Substitutions in a minibinder against a helix-turn-helix domain protein

The starting design was a 77-residue minibinder that lay with its second and third helices against the target, a helix-turn-helix domain protein.

Target sequence: MRKASENIRAILAENIRNFRHKKNFSQEELAEKCGLHRTYIGSVERGERNVTLSTLEVLASTLGVSVPELLSKDARP

Starting design: SRFRRLRRKLRRAIRLAKRKGLPPVTPIAKDVLRALMRVEAQIDEEFRSEAIAFFENLLGDFSREFFTPGEIAGINQ

Structure prediction before any mutation:
């Protein structure tokens, strides 16, 4: 059985966290750049929330990646 | 399969966006289709239903933003 990171919400959470760290952004800085609340970023990174497409697009753009990269199991920071 | 049906809906949405001349919409929809295909290839069977629901939600939000109810019905037939 694969680990929880293979659930789509967990994959997204891990990728956002990893790409955010590569940019040296805090959750607050990422939220600010995306026009989102820090608590929203936190909940997404904990796998607790689905995202809208517009939010996903803004996250990808801010982190310098594509939407497919955010949802790929093999995405690397 | 449910992935194949979802891919078909996404392709219909892309065609409709092109017909309507919605420039920012077509690249986004194509990115979502690419992400779906990567997830389909990578995700374990036990997580497929959750992944499908995730992408169905993205398509639903996307469709409501850019298309009329009649157009959405056509995409979903």
């Amino acid at each position: 059985m694969r680990k929880a990171s293979e659930n789509i919400r967990a994959i997204l959470a891990e990728n956002i966290r990893n790409f955010r760290h590569k940019k040296n952004f805090s959750q607050e800085e990422l939220a600010e750049k995306c026009g989102l609340h820090r608590t929203y970023i936190g909940s997404v990174e904990r796998g607790e929330r689905n995202v809208t497409l517009s939010t996903l697009e803004v996250l990808a753009s801010t982190l310098g990646v594509s939407v497919p990269e955010l949802l790929s199991k093999d995405a690397r920071p | 399969s449910r992935f194949r049906r979802l891919r078909r809906k996404l392709r219909r949405a892309i065609r409709l966006a092109k017909r309507k001349g919605l420039p920012p919409v077509t690249p986004i929809a194509k990115d979502v289709l690419r992400a779906l295909m990567r997830v389909e290839a990578q995700i374990d069977e036990e997580f497929r239903s959750e992944a499908i629901a995730f992408f169905e939600n993205l398509l639903g939000d996307f469709s409501r933003e850019f298309f009329t109810p009649g157009e959405i019905a056509g995409i979903n037939q």

On binder helix 2, I28 and V32 met target L53, D31, A35 and R38 gathered around target P68, V39 reached target I8, and Q42 hydrogen-bonded to target K73. On helix 3, F54, F55, L58 and F62 covered a hydrophobic surface that included target I8, L53 and L71, while F47 and E50 lay against target N7. All structures and binding outcomes here were computed, and experiments might show otherwise. Each mutant was made from, and compared with, the best design so far, termed the incumbent.

1. F54->V changed a helix 3 residue that rested on target I8, L12, V51 and L71. The mutant was predicted to bind more weakly than the incumbent. It could not be placed reliably on the target. Valine is hydrophobic but was probably too short to span the patch that the ring had covered.

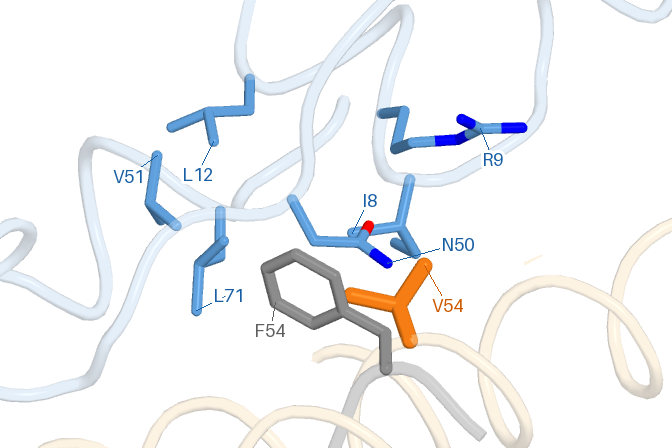
F54->V near target I8, L12, V51 and L71, with the old side chain in gray, the new one in orange and target residues in blue. Here and below, any dashes link polar atoms that lie close in one sampled model; some don't hold up in repeat predictions, and the text doesn't count them.

2. P27->R altered a helix 2 position with no consistent target contact. According to the model, the substitution likely had no effect on binding, and it was not kept. The arginine found no lasting partner either, in keeping with a position outside the main interface. Elsewhere, binder F54 lost contact with target V51.

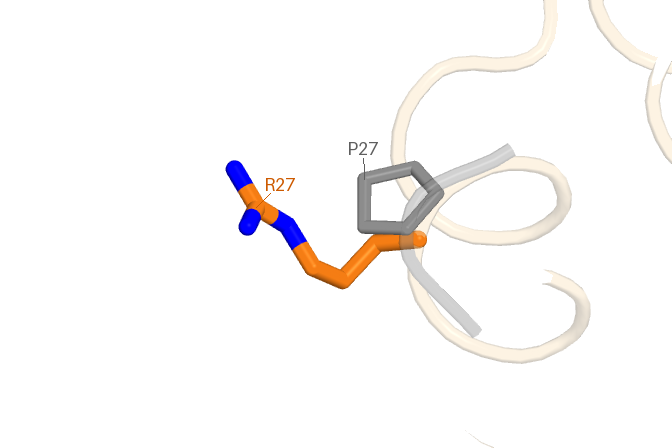
P27->R, with no target residue near enough to be drawn.

3. L58->W replaced a helix 3 leucine that lay against target T52 and L53. With this substitution, the target was expected to be held more weakly. No well-defined binding arrangement emerged, which suggested that the bulky indole did not fit the space the leucine had occupied.

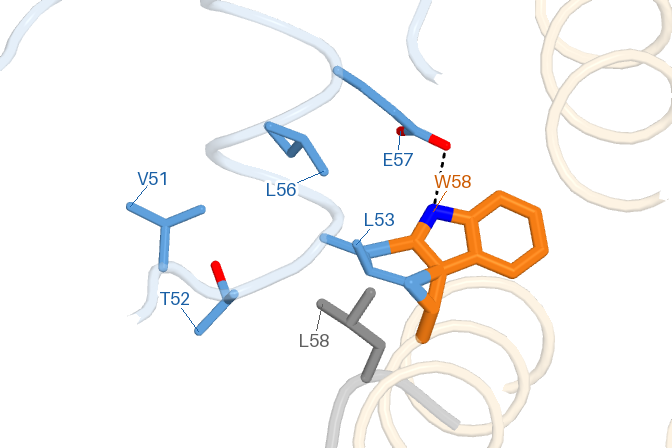
L58->W beside target T52, L53 and L56.

4. D44->N removed a charge from the loop between binder helices 2 and 3, where the aspartate had no persistent target contact. Modelled binding held steady, and the incumbent remained. The asparagine also stayed clear of the target, and binder F54 lost contact with target V51. The aspartate's charge apparently contributed little.

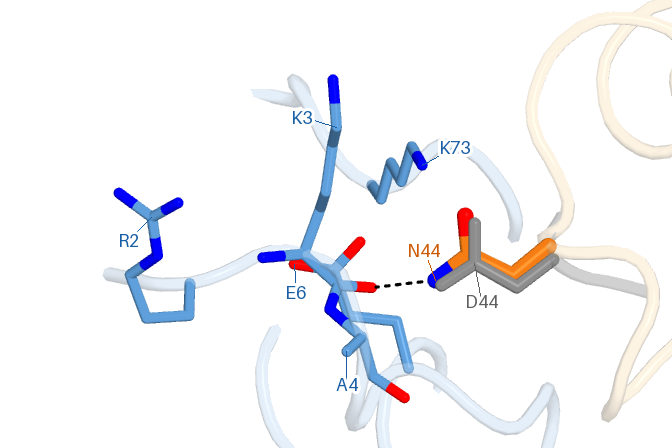
D44->N with target R2, K3, A4, E6 and K73.

5. L58->F put a phenyl ring in place of the leucine that met target T52 and L53. Introduced into this binder, it was a predicted setback for binding. The mutant's position on the target was uncertain. Both aromatic replacements had now fared worse than leucine, so this site seemed to need a compact aliphatic shape as well as hydrophobicity.

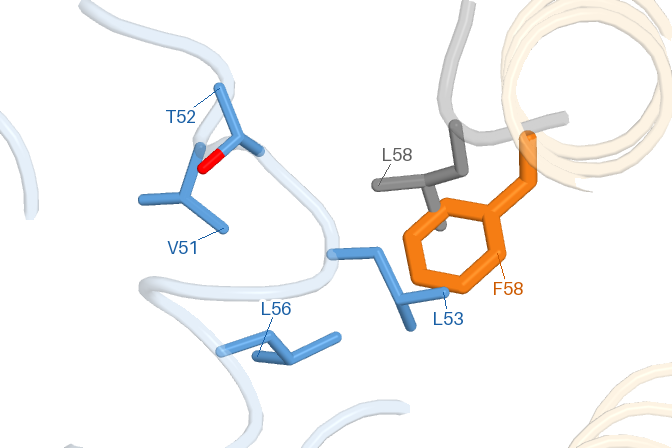
L58->F beside target V51, T52, L53 and L56.

6. Q42->E changed a helix 2 glutamine that lay against target K73 and hydrogen-bonded with it. With the substitution applied, computed binding stayed flat, and the incumbent was unchanged. The glutamate kept a hydrogen bond to the K73 backbone and added one to target S72, while binder R38 lost contact with target P68. A polar side chain of the same size could apparently do much the same job.

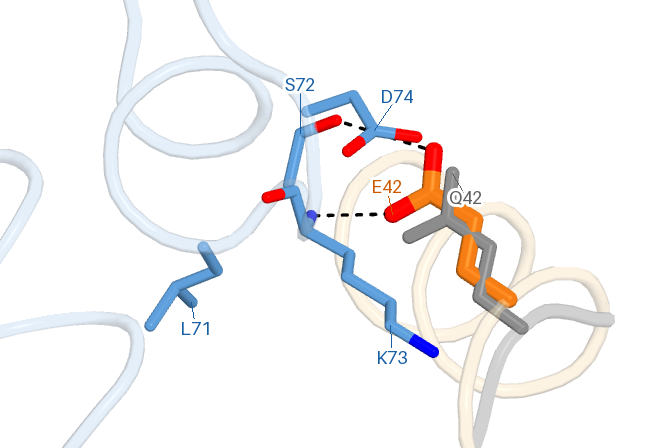
Q42->E near target L71, S72, K73 and D74.

7. R34->V replaced a helix 2 arginine that only grazed target P68. The mutant was predicted to bind more strongly than the incumbent and took its place. The valine sat against P68. A short, branched hydrocarbon probably matched the nonpolar proline ring better than a long, flexible, charged side chain had.

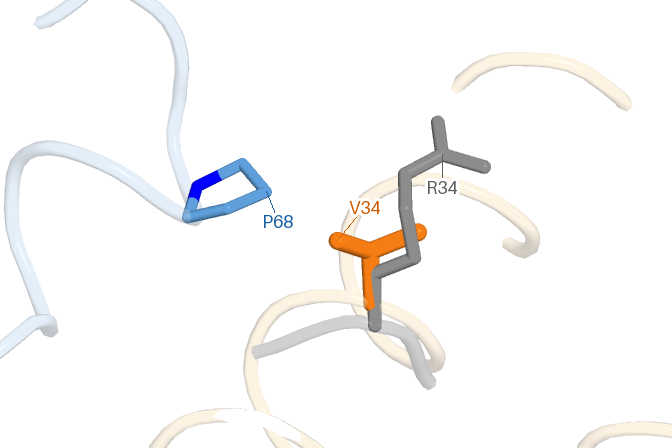
R34->V beside target P68.

8. V32->L + D44->E changed a helix 2 valine that touched target L53 and a loop aspartate that now brushed target A4 and S5. The model indicated that the pair likely enhanced binding, and both were carried forward. L32 stayed on L53, E44 lightly touched target R2 and A4, and binder R38 gained contact with target S72. Fuller packing by leucine or the glutamate's longer reach toward R2 may have helped, but neither substitution was tested alone.

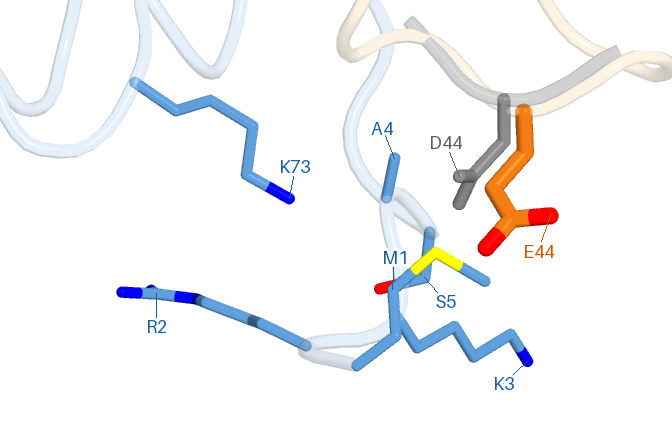
D44->E near target R2, K3, A4 and S5.

9. E50->H replaced a helix 3 glutamate that lay against target N7 and formed a salt bridge with target R9. Binding dropped in the model. The histidine made only glancing contact with target I8, and binder F47 lost contact with target S5. A largely uncharged ring presumably could not replace the carboxylate's attraction to the arginine.

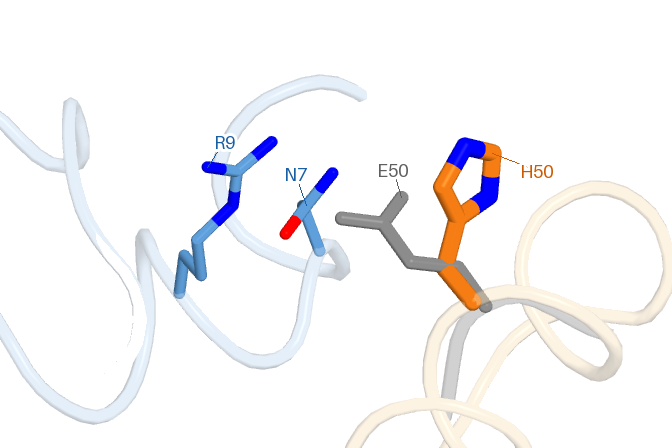
E50->H with target N7 and R9.

10. F54->P removed the helix 3 ring that, in this incumbent, contacted target I8, N50 and L71. The substitution was a severe setback for predicted binding. The mutant had no dependable placement on the target. Like valine, proline lacked the ring's reach, and it probably also distorted the helix, since it cannot donate a backbone hydrogen bond.

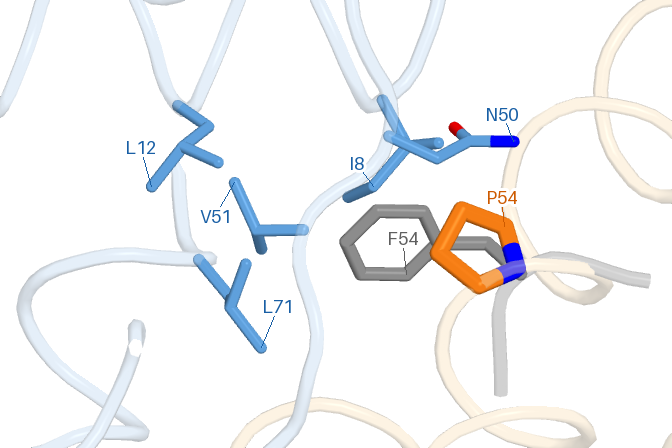
F54->P, overlaid on the earlier design's pose, with target I8, L12, N50, V51 and L71.

11. A51->Y enlarged a helix 3 alanine that just reached target I8. Once it was applied, computed binding went down sharply. The model settled on no clear complex. The alanine's slight contact may have reflected a tight space, with room for a methyl group but not for a phenol ring.

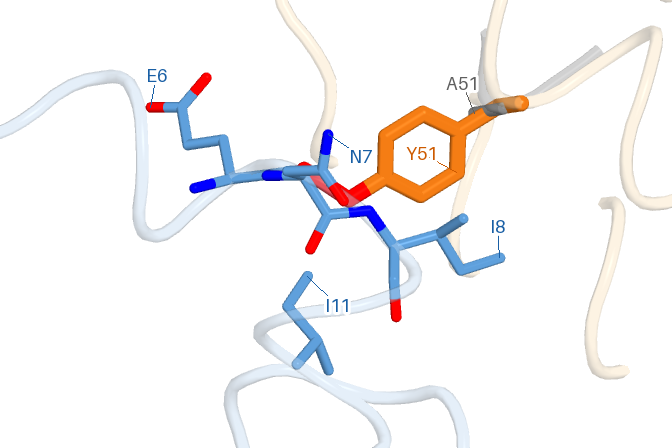
A51->Y near target E6, N7, I8 and I11.

12. P27->R was tried again, now alongside L32, V34 and E44, with the proline still lacking a regular target contact. The mutant was expected to bind more strongly than the incumbent and replaced it. R27 made no stable contact either, so the contacts did not explain the gain. Given the neutral result in mutant 2, the effect may have depended on the surrounding sequence.

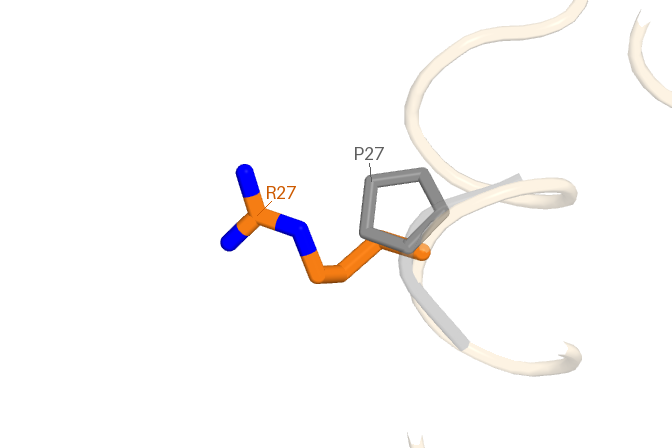
P27->R, with no target residue within drawing distance.

13. Q42->L replaced the glutamine that lay against target S72 and K73 and hydrogen-bonded to the K73 backbone. By the model's account, it likely diminished binding greatly. The leucine only skimmed target K3, A4 and K73, and the hydrogen bond was gone. Since glutamate had kept that bond and been tolerated, a polar group seemed necessary to anchor this end of helix 2.

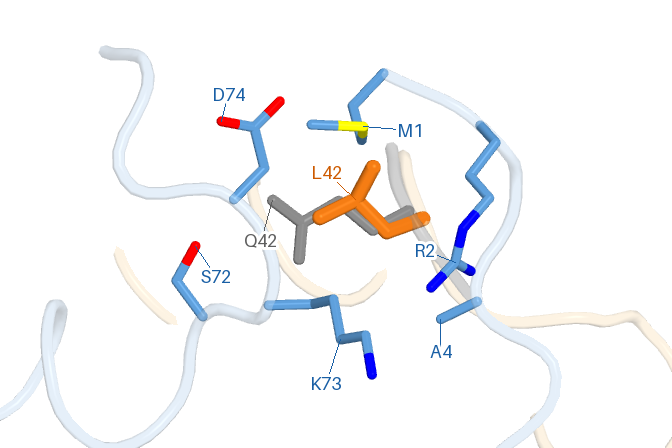
Q42->L near target A4, S72, K73 and D74.

14. I28->W + L32->V changed two helix 2 residues that rested on target L53, with I28 also touching target E57. With both adopted, the target was predicted to be held far more weakly. No trustworthy bound arrangement was found. Tryptophan may have crowded L53, and the return to valine may have given up some packing, but the two effects could not be separated.

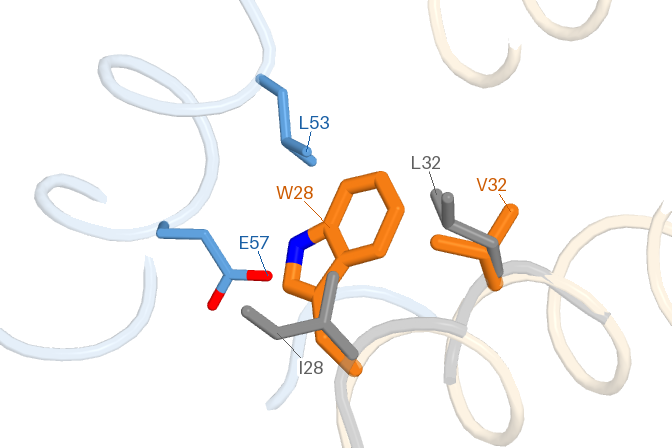
I28->W + L32->V, overlaid on the earlier design's pose, with target L53 and E57.

15. E44->P + F47->D altered the loop glutamate, then touching target S5, and a helix 3 ring that lay along target S5, E6 and N7. Modelled binding fell steeply. P44 touched E6, D47 kept only N7, and binder F54 gained contact with target N50. Loss of the ring, a negative charge near E6 and a stiffened loop were all plausible causes.

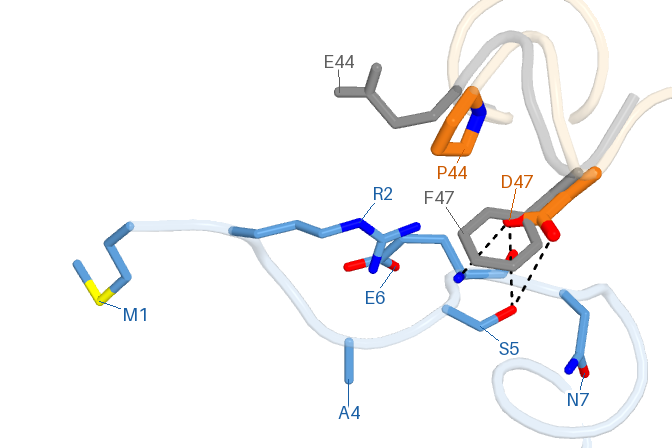
E44->P + F47->D near target R2, S5, E6 and N7.

16. F47->S changed only the ring lying along target S5, E6 and N7. In this binder, it was a computed setback for binding. The serine retained just N7. Binder V39 and I43 gained contacts with target L71 and N7, respectively, while binder F54 lost target V51. The broad ring thus seemed useful in itself, probably by covering a stretch of target that small polar side chains could not.

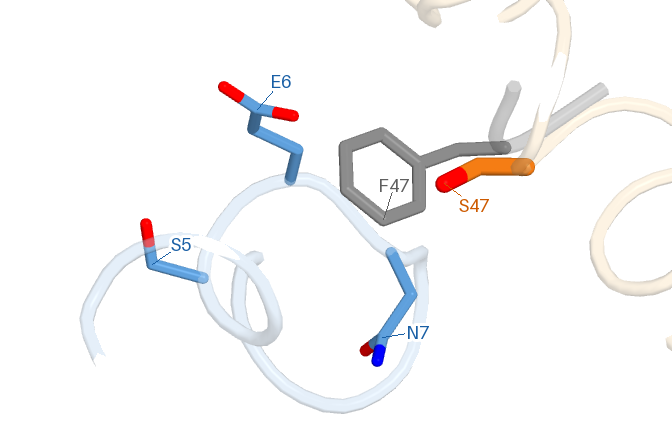
F47->S beside target S5, E6 and N7.

17. L32->F enlarged the helix 2 leucine that sat against target L53. With this substitution, predicted binding went down by a large margin. Despite its size, the phenylalanine hardly touched L53. Both valine and leucine had made this contact, so the rigid ring was probably the wrong shape for the space.

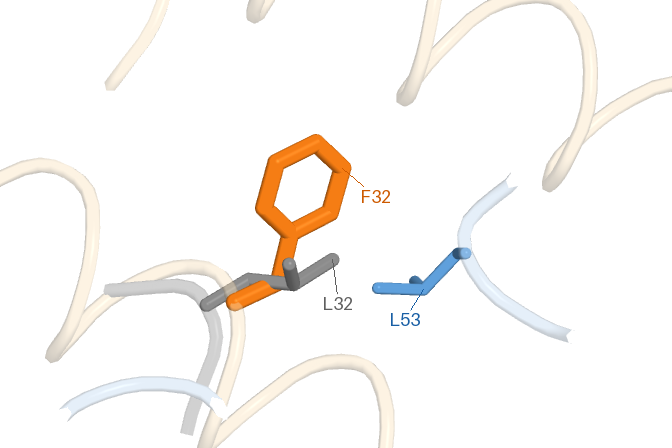
L32->F beside target L53.

18. V25->A trimmed a helix 2 residue with no sustained target contact. The mutant was predicted to bind more strongly than the incumbent and succeeded it. A25 likewise stayed off the target, but salt bridges appeared between binder R27 and target E57 and between binder E44 and target R2. Binder F54 exchanged target V51 for N50. The benefit was presumably indirect, perhaps a small shift in how the binder sat.

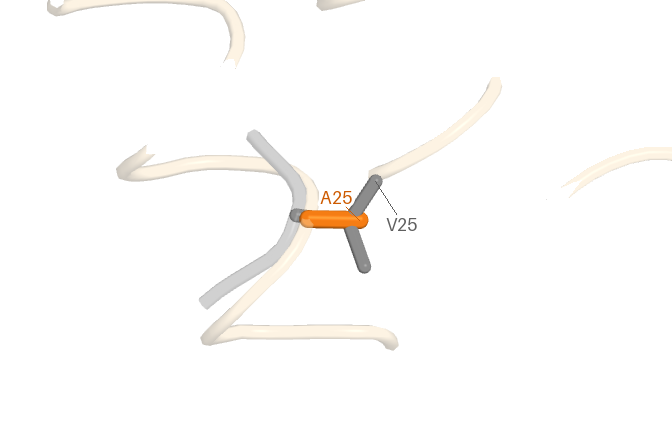
V25->A, with no target residue close enough to appear.

Mutant 18 was the best design overall and was predicted to bind far better than the starting design, with a confidently modelled interface. It carried V25->A + P27->R + V32->L + R34->V + D44->E.

Final design: SRFRRLRRKLRRAIRLAKRKGLPPATRIAKDLLVALMRVEAQIEEEFRSEAIAFFENLLGDFSREFFTPGEIAGINQ

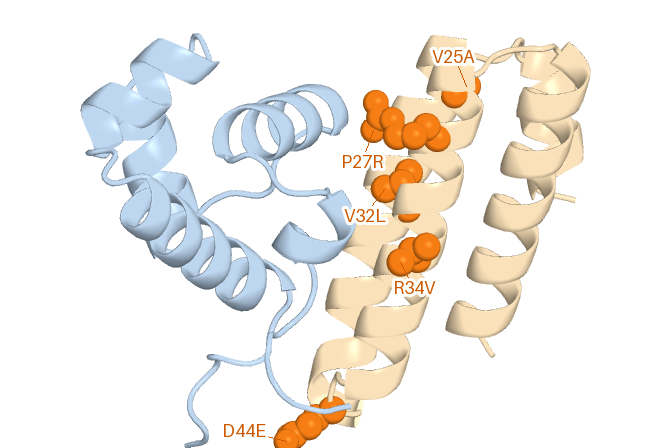
The whole final complex, with the target in pale blue, the binder in pale orange and side chains that differ from the start as orange spheres.

The predictions favored a closely fitted hydrophobic face over target I8, L53, P68 and L71. On the binder, this meant a large ring at 54, leucine at 58, a small residue at 51 and a compact nonpolar one at 34, supported by the unvaried A35, V39, F55 and F62. Aliphatic side chains were preferred at 28 and 32, although 28 was changed only in a pair and L32 was not among the final design's direct contacts.

Around that face, the predictions favored a ring at binder position 47 along target E6 and N7, a hydrogen-bonding glutamine or glutamate at 42 for the backbone of target K73, and glutamate at 50 opposite target R9. With alanine at 25, binder R27 and E44 also paired with target E57 and R2. The changes to avoid, on this computed evidence, were aromatic bulk at 32, 51, 58 and possibly 28, removal of the rings at 47 and 54, proline in the middle of helix 3, and loss of the polar anchors at 42 and 50.